How does an antibody grip a surface that mixes acidic side chains, exposed backbone and aromatic rings? This site on the bacterial cation tolerance protein CutA poses that problem: polar groups that give up water need new partners, while rings need a close fit. All structures and outcomes here are computed predictions, untested by experiment.

Target sequence: MTDTAIVVLCAVGGRDEASGIARALVERRLAACVQMTPIESWYRWDGAVQHETEAMLHIKTMRSRFAQLCETIESLHSYDVPEIVALPITDASPRYLEWVRQSVC

Starting antibody Fv: VH: EVQLVQSGAEVKKPGSSVKVSCKASGYTLNRGKLSWVRQAPGQGLEWMGVIILTSGTTNYAQKFQGRVTITADESTSTAYMELSSLRSEDTAVYYCARYYKQGKIVDAYWGQGTLVTVSS VL: NFMLTQPHSVSESPGKTVTISCTRSSGSITDNYVQWYQQRPGSAPTTVIYEHDKRPSGVPDRFSGSIDSSSNSASLTISGLKTEDEADYYCQSQDIITAEYVFGGGTKLTVL

The two are predicted to dock like this:
Amino acid sequence: MTDTAIVVLCAVGGRDEASGIARALVERRLAACVQMTPIESWYRWDGAVQHETEAMLHIKTMRSRFAQLCETIESLHSYDVPEIVALPITDASPRYLEWVRQSVC
Amino acid sequence: EVQLVQSGAEVKKPGSSVKVSCKASGYTLNRGKLSWVRQAPGQGLEWMGVIILTSGTTNYAQKFQGRVTITADESTSTAYMELSSLRSEDTAVYYCARYYKQGKIVDAYWGQGTLVTVSS
Amino acid sequence: NFMLTQPHSVSESPGKTVTISCTRSSGSITDNYVQWYQQRPGSAPTTVIYEHDKRPSGVPDRFSGSIDSSSNSASLTISGLKTEDEADYYCQSQDIITAEYVFGGGTKLTVL
Repeated sequence: MTDTAIVVLCAVGGRDEASGIARALVERRLAACVQMTPIESWYRWDGAVQHETEAMLHIKTMRSRFAQLCETIESLHSYDVPEIVALPITDASPRYLEWVRQSVC
Repeated sequence: EVQLVQSGAEVKKPGSSVKVSCKASGYTLNRGKLSWVRQAPGQGLEWMGVIILTSGTTNYAQKFQGRVTITADESTSTAYMELSSLRSEDTAVYYCARYYKQGKIVDAYWGQGTLVTVSS
Repeated sequence: NFMLTQPHSVSESPGKTVTISCTRSSGSITDNYVQWYQQRPGSAPTTVIYEHDKRPSGVPDRFSGSIDSSSNSASLTISGLKTEDEADYYCQSQDIITAEYVFGGGTKLTVL
């Protein structure tokens, strides 16, 4: 099976924490790029619907790095059940895809 | 009432091992993170390691890598810290500390501490 | 890992305000959250500040936390000092590269 590029979505409760996670992933070569967007979240937890203002990390990496990326995020993330969801990149421009691969090798 | 209750004081010989327990009272120990922190007499707090209770993943301070093992047993709501190859400088009070957060919901508790004395 | 440097001791009179500093040696104080713990003599630590400036339930609002990027430091401020505040205080943060938790050396607060 060929290693494939993925985007990983990870919600984080605060901007400082999100920035620290993003920096760690790039510095450890677990991600080529991490982008952050503000989000609002609604979810059921502890018997009620919760509403949070959070940050979403958009993490570009390779599927082969996902397990270690998850472990790293979990070690830094304050949430008990952090959102860490991988989506396959079905197509990317060839130069961008090669840059992603080289950045995490 | 939520508490972390640790096992009693121990006296150990150099070269032996100690296993300290930390039992959650009032909830199941299957969520959040649980750290072990020690404090030598008259000294500050020193972090030893953490277990992520949902996954069982551990991370140990470099100083203790190879000598410390942290485990948890969900069925008994008990975490353990085992420290091997004990030396006199391992004499300390050993604390467990639990942290849980999801959104705005936060729990942070410390156990009462367990004195381990290493002497010949 | 980075170090967190605290003054060894501070003292102040009842009713006054004290600030305990916590300076990070390398990297940014904003890299991850700073917690503060209180330890009274003979007792286990308890959390008085988490996530820079938040108080757990039951901690009086005279305890406050802050960070300052320009000095690369965190501060615990205790106003309206009471004799029961006499304790050791520790700051703590996490190294984002090693994932290790780092404690400051501790500050002994004396209320005179």

Binder residues are marked HC (heavy chain) or LC (light chain), and unmarked residues are the target's. Numbering is sequential along each chain. Each design is built on and compared with the reference, the best design so far.

## Design 1

Q: What do HC Gln102→Val, HC Lys104→Arg and LC Thr98→Asp do to the starting antibody?

A: Predicted affinity decreases sharply. In CDR-H3, HC Gln102 hydrogen-bonds to the backbone of Asp80 and Val81, whereas valine keeps only the packing on Trp45. That loss probably outweighs the salt bridge HC Arg104 makes with Glu52. LC position 98 remains peripheral.

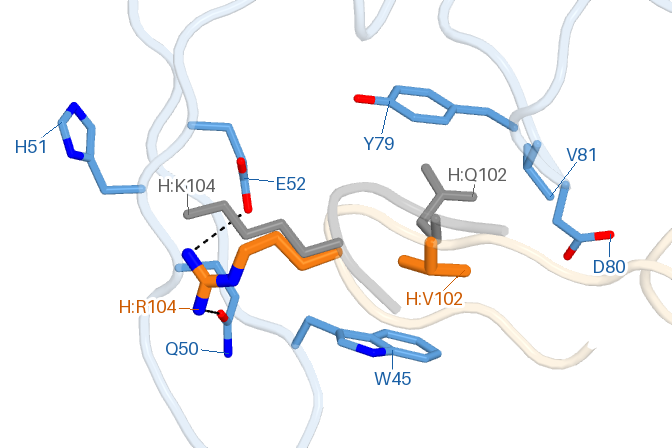
HC Gln102→Val and HC Lys104→Arg near Trp45, Glu52 and Asp80, with old side chains gray, new ones orange and target residues blue. Each close-up shows one of several predicted models, with close polar atoms joined by dashes; the text follows the consensus of the predictions, so the two can differ.

## Design 2

Q: What follows from HC Gly103→Thr, HC Ile105→Phe and LC Ile96→Thr?

A: The modelled interaction gets weaker. HC Thr103 hydrogen-bonds to Tyr43 and HC Phe105 reaches Trp45, but LC Thr96 gives up packing on Ala24, and HC Tyr100 loses its hydrogen bond to Trp45. No single substitution can be blamed.

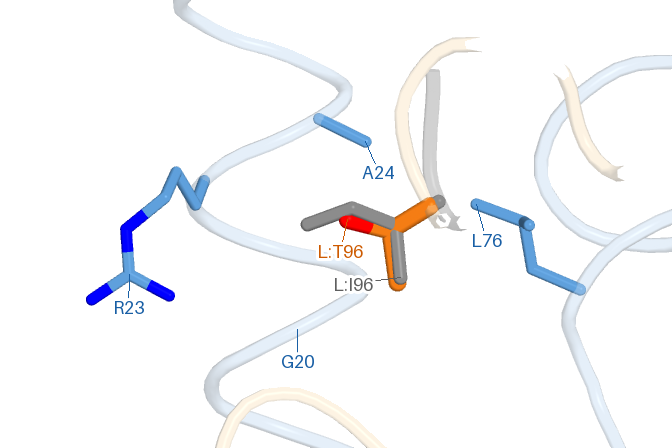
LC Ile96→Thr beside Gly20, Ala24 and Leu76.

## Design 3

Q: How do HC Lys104→Ser, HC Ile105→Asp and LC Tyr101→Lys fare?

A: Predicted affinity is about unchanged, and the reference stays. HC Ser104 adds a hydrogen bond to Glu52, perhaps offsetting the like charge that HC Asp105 brings near Asp46. LC position 101 makes no lasting contact either way.

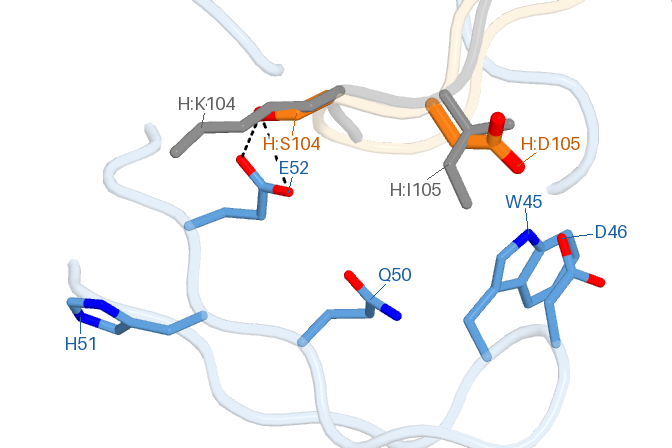
HC Lys104→Ser and HC Ile105→Asp near Asp46 and Glu52.

## Design 4

Q: What about HC Gln102→Tyr, HC Ile105→Arg and LC Thr30→Asn?

A: This is a poorer predicted binder. HC Tyr102 lies against Trp45 and Asp46 but, like valine, lacks glutamine's bonds to the target backbone, a likely cost. HC Arg105 loses touch with Asp46, and LC position 30 still only grazes Asp16.

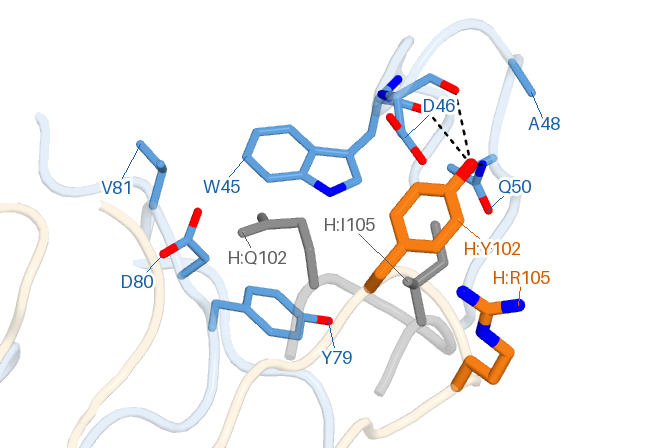
HC Gln102→Tyr and HC Ile105→Arg near Trp45, Asp46 and Asp80.

## Design 5

Q: What happens with HC Gly103→Tyr, HC Ile105→Thr and LC Thr30→Asp?

A: Predicted affinity increases, making this the reference. Where glycine hardly reached the target, HC Tyr103 nestles against Tyr43, Trp45 and Tyr79. HC Thr105 trades contact with Asp46 for packing and a hydrogen bond on Trp45. Covering these rings plausibly outweighs placing LC Asp30 near the similarly charged Asp16.

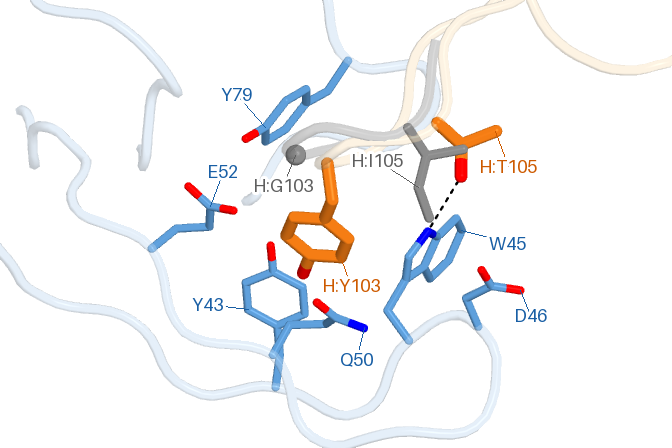
HC Gly103→Tyr and HC Ile105→Thr beside Tyr43, Trp45 and Tyr79.

## Design 6

Q: What is the effect of HC Ile52→Leu, HC Leu53→Arg and HC Lys104→Ser?

A: The modelled interaction gets stronger, and all three are carried forward. The contacts do not clearly explain why: HC Leu52 keeps Glu74 but loses Ser75, HC Arg53 has no stable partner, and HC Ser104 forfeits a salt bridge to Glu52. A new hydrogen bond from neighbouring HC Thr54 to Asp80 may contribute.

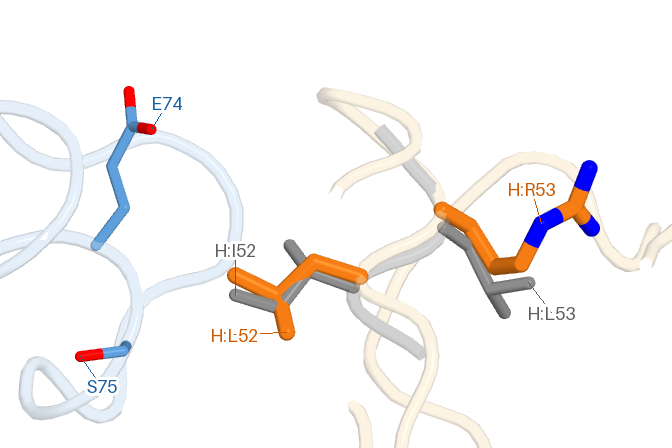
HC Ile52→Leu and HC Leu53→Arg with Glu74 and Ser75.

## Design 7

Q: Where do HC Lys33→His, HC Ser55→Asn and HC Gln102→Tyr lead?

A: To a much poorer predicted binder. The antibody cannot be placed reliably, so its new contacts are unknown. HC Lys33 and HC Gln102 both bond to target backbone in the reference, and removing them together may unmoor it.

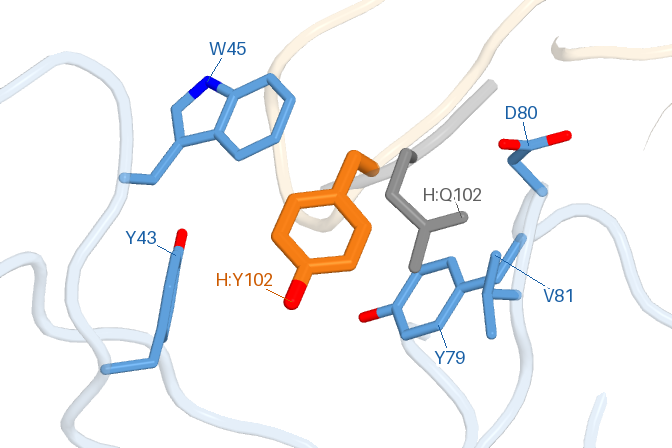
HC Gln102→Tyr with Trp45, Asp80 and Val81.

## Design 8

Q: How does the interface take HC Tyr100→Lys and HC Tyr103→Trp?

A: Predicted affinity decreases steeply. HC Lys100 still touches Asp80, and HC Trp103 keeps the aromatic contacts while bonding to Glu54. However, HC Gln102 loses its bond to the Asp80 backbone and LC Ile96 leaves Leu76, suggesting a disturbed fit.

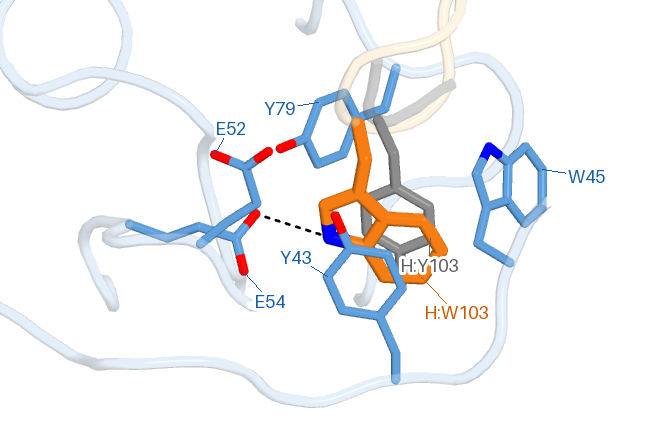
HC Tyr103→Trp among Tyr43, Trp45, Glu54 and Tyr79.

## Design 9

Q: What comes of HC Lys101→Asn with HC Tyr103→Ile?

A: The modelled interaction gets far weaker. HC Asn101 preserves lysine's contacts with Ser78, Tyr79 and Asp80, but HC Ile103 misses Trp45. Lost ring packing, or lost positive charge near Asp80, could be responsible.

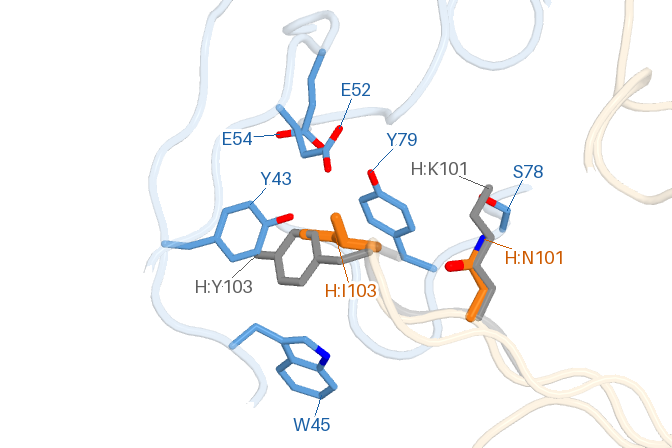
HC Tyr103→Ile and HC Lys101→Asn near Trp45, Ser78 and Tyr79.

## Design 10

Q: And HC Lys101→Leu, HC Gln102→Met and HC Tyr103→Val?

A: Predicted affinity decreases greatly, and no trustworthy binding arrangement emerges. These nonpolar side chains offer neither glutamine's amide nor tyrosine's ring, so hydrophobicity alone seems insufficient in this stretch of CDR-H3.

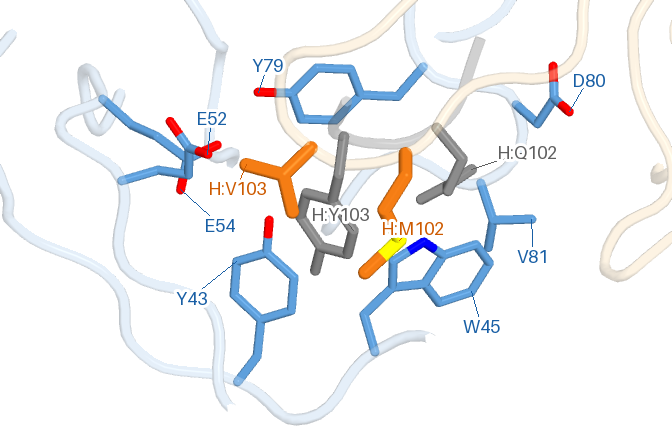
HC Tyr103→Val and HC Gln102→Met with Tyr43, Trp45 and Asp80.

## Design 11

Q: What changes with HC Tyr103→Leu and LC His52→Asn?

A: The result is a poorer predicted binder. HC Leu103 touches the same rings as tyrosine, and LC Asn52 loses only a glancing contact with Asp16. The contacts leave the decline unexplained, though a flat ring may fit better than a branched chain.

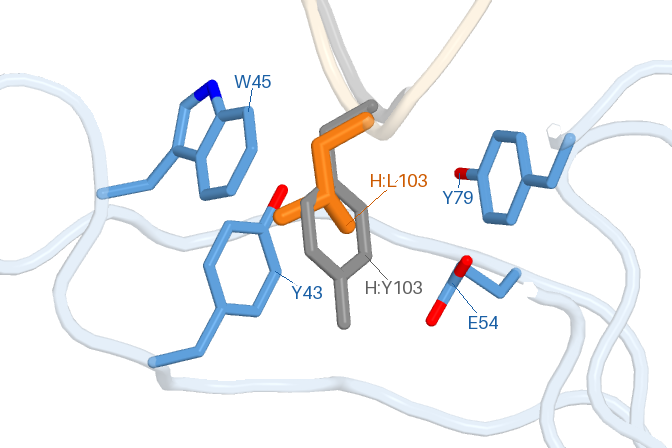
HC Tyr103→Leu against Tyr43, Trp45 and Tyr79.

## Design 12

Q: What do HC Ala108→His and LC Ala99→Leu bring?

A: A better predicted binder, which becomes the reference. In CDR-L3, alanine scarcely reached Ser75, whereas LC Leu99 rests on Ser75 and Leu76 at a helix end. HC Asn59 gains a hydrogen bond to Ser75, and HC Lys33 one to the Glu74 backbone. Leucine is the likelier cause, although HC His108, without lasting target contact, could act indirectly.

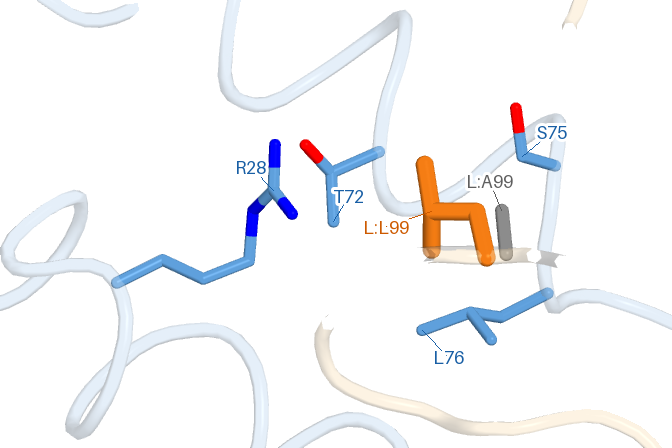
LC Ala99→Leu beside Ser75 and Leu76.

## Design 13

Q: How do HC Ser104→Ala, LC Tyr33→Phe and LC Ile96→Leu compare?

A: The modelled interaction holds roughly steady, and none is kept. LC Phe33 still lies against Glu17 without tyrosine's hydrogen bond, LC Leu96 keeps Gly20 and Leu76 but loses Arg23 and Ala24, and HC position 104 stays marginal. The lost contacts appear dispensable here.

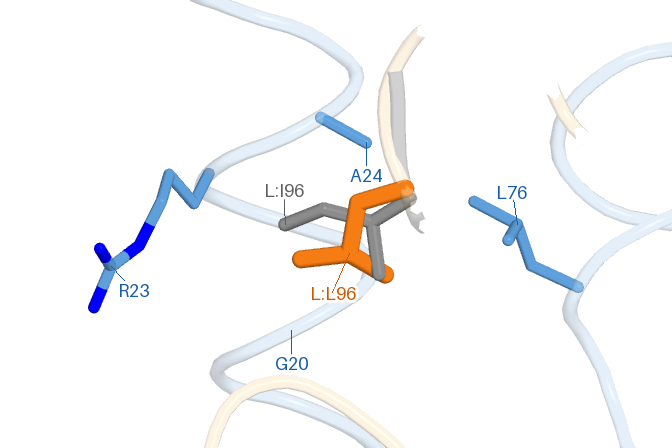
LC Ile96→Leu near Gly20, Arg23, Ala24 and Leu76.

## Design 14

Q: What if HC Tyr103→Gly, HC Thr105→Ile and LC Asp30→Thr restore the starting residues?

A: Predicted affinity decreases. Tyrosine's aromatic packing and threonine's bond to Trp45 disappear, and regained contacts, including HC Tyr100's bond to Trp45, apparently fail to compensate. This supports the substitutions of design 5 as a group.

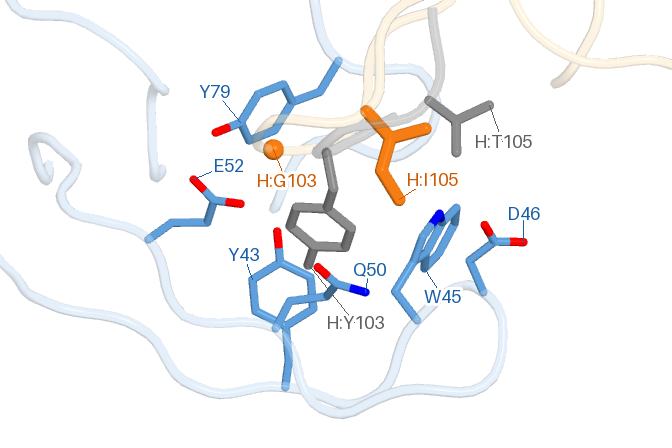
HC Tyr103→Gly and HC Thr105→Ile near Tyr43, Trp45 and Tyr79.

## Design 15

Q: What results from HC Gly32→Tyr, HC Asn59→Ser and LC Glu51→Arg?

A: The modelled interaction gets much weaker. LC Arg51 gains a salt bridge to Glu17, but Asp80 loses its hydrogen bonds to HC Thr54 and the backbone of HC position 32, and HC Ser59 falls short of Ser75. Tyrosine may be too bulky where glycine allowed a close approach.

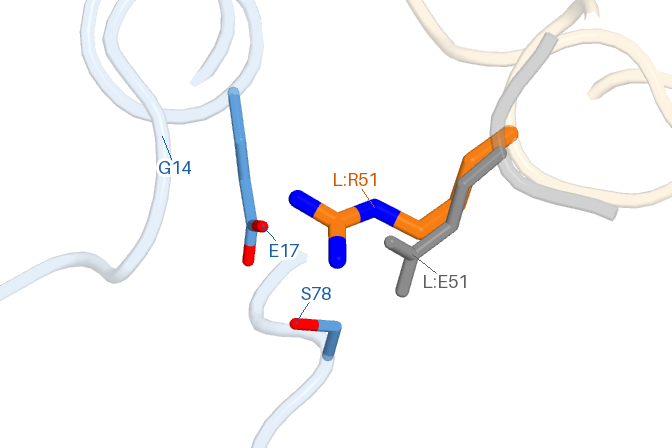
LC Glu51→Arg near Gly14, Glu17 and Ser78.

## What the target wants

Design 12 is the best overall, a far better predicted binder than the start, with a confidently modelled interface. It combines the substitutions of designs 5, 6 and 12.

Final sequence: VH: EVQLVQSGAEVKKPGSSVKVSCKASGYTLNRGKLSWVRQAPGQGLEWMGVILRTSGTTNYAQKFQGRVTITADESTSTAYMELSSLRSEDTAVYYCARYYKQYSTVDHYWGQGTLVTVSS VL: NFMLTQPHSVSESPGKTVTISCTRSSGSIDDNYVQWYQQRPGSAPTTVIYEHDKRPSGVPDRFSGSIDSSSNSASLTISGLKTEDEADYYCQSQDIITLEYVFGGGTKLTVL

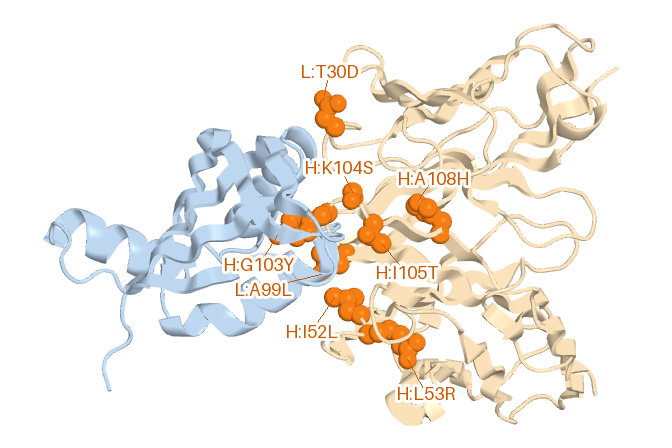
The final complex, with the target pale blue, the binder pale orange and side chains that differ from the start as orange spheres.

The predictions favor a hydrogen-bonded grip on the target from Glu74 to Val81. HC Gln102 and HC Lys33 offer polar side chains to its backbone, while HC Thr54 and the backbones of HC Gly32 and HC Lys101 hold Asp80. Alongside, they favor tyrosine at HC 103 against Tyr43, Trp45 and Tyr79, paired with a small polar threonine at HC 105. Aliphatic side chains at LC 96 and LC 99 suit the helical surface around Leu76, and HC 104 appears tolerant.

They disfavor designs that replace HC Gln102, put bulk at HC 32, or swap HC Tyr103 for an aliphatic residue or tryptophan, although each such change came with others. An added salt bridge does not rescue predicted affinity in designs that lose hydrogen bonds around Asp80.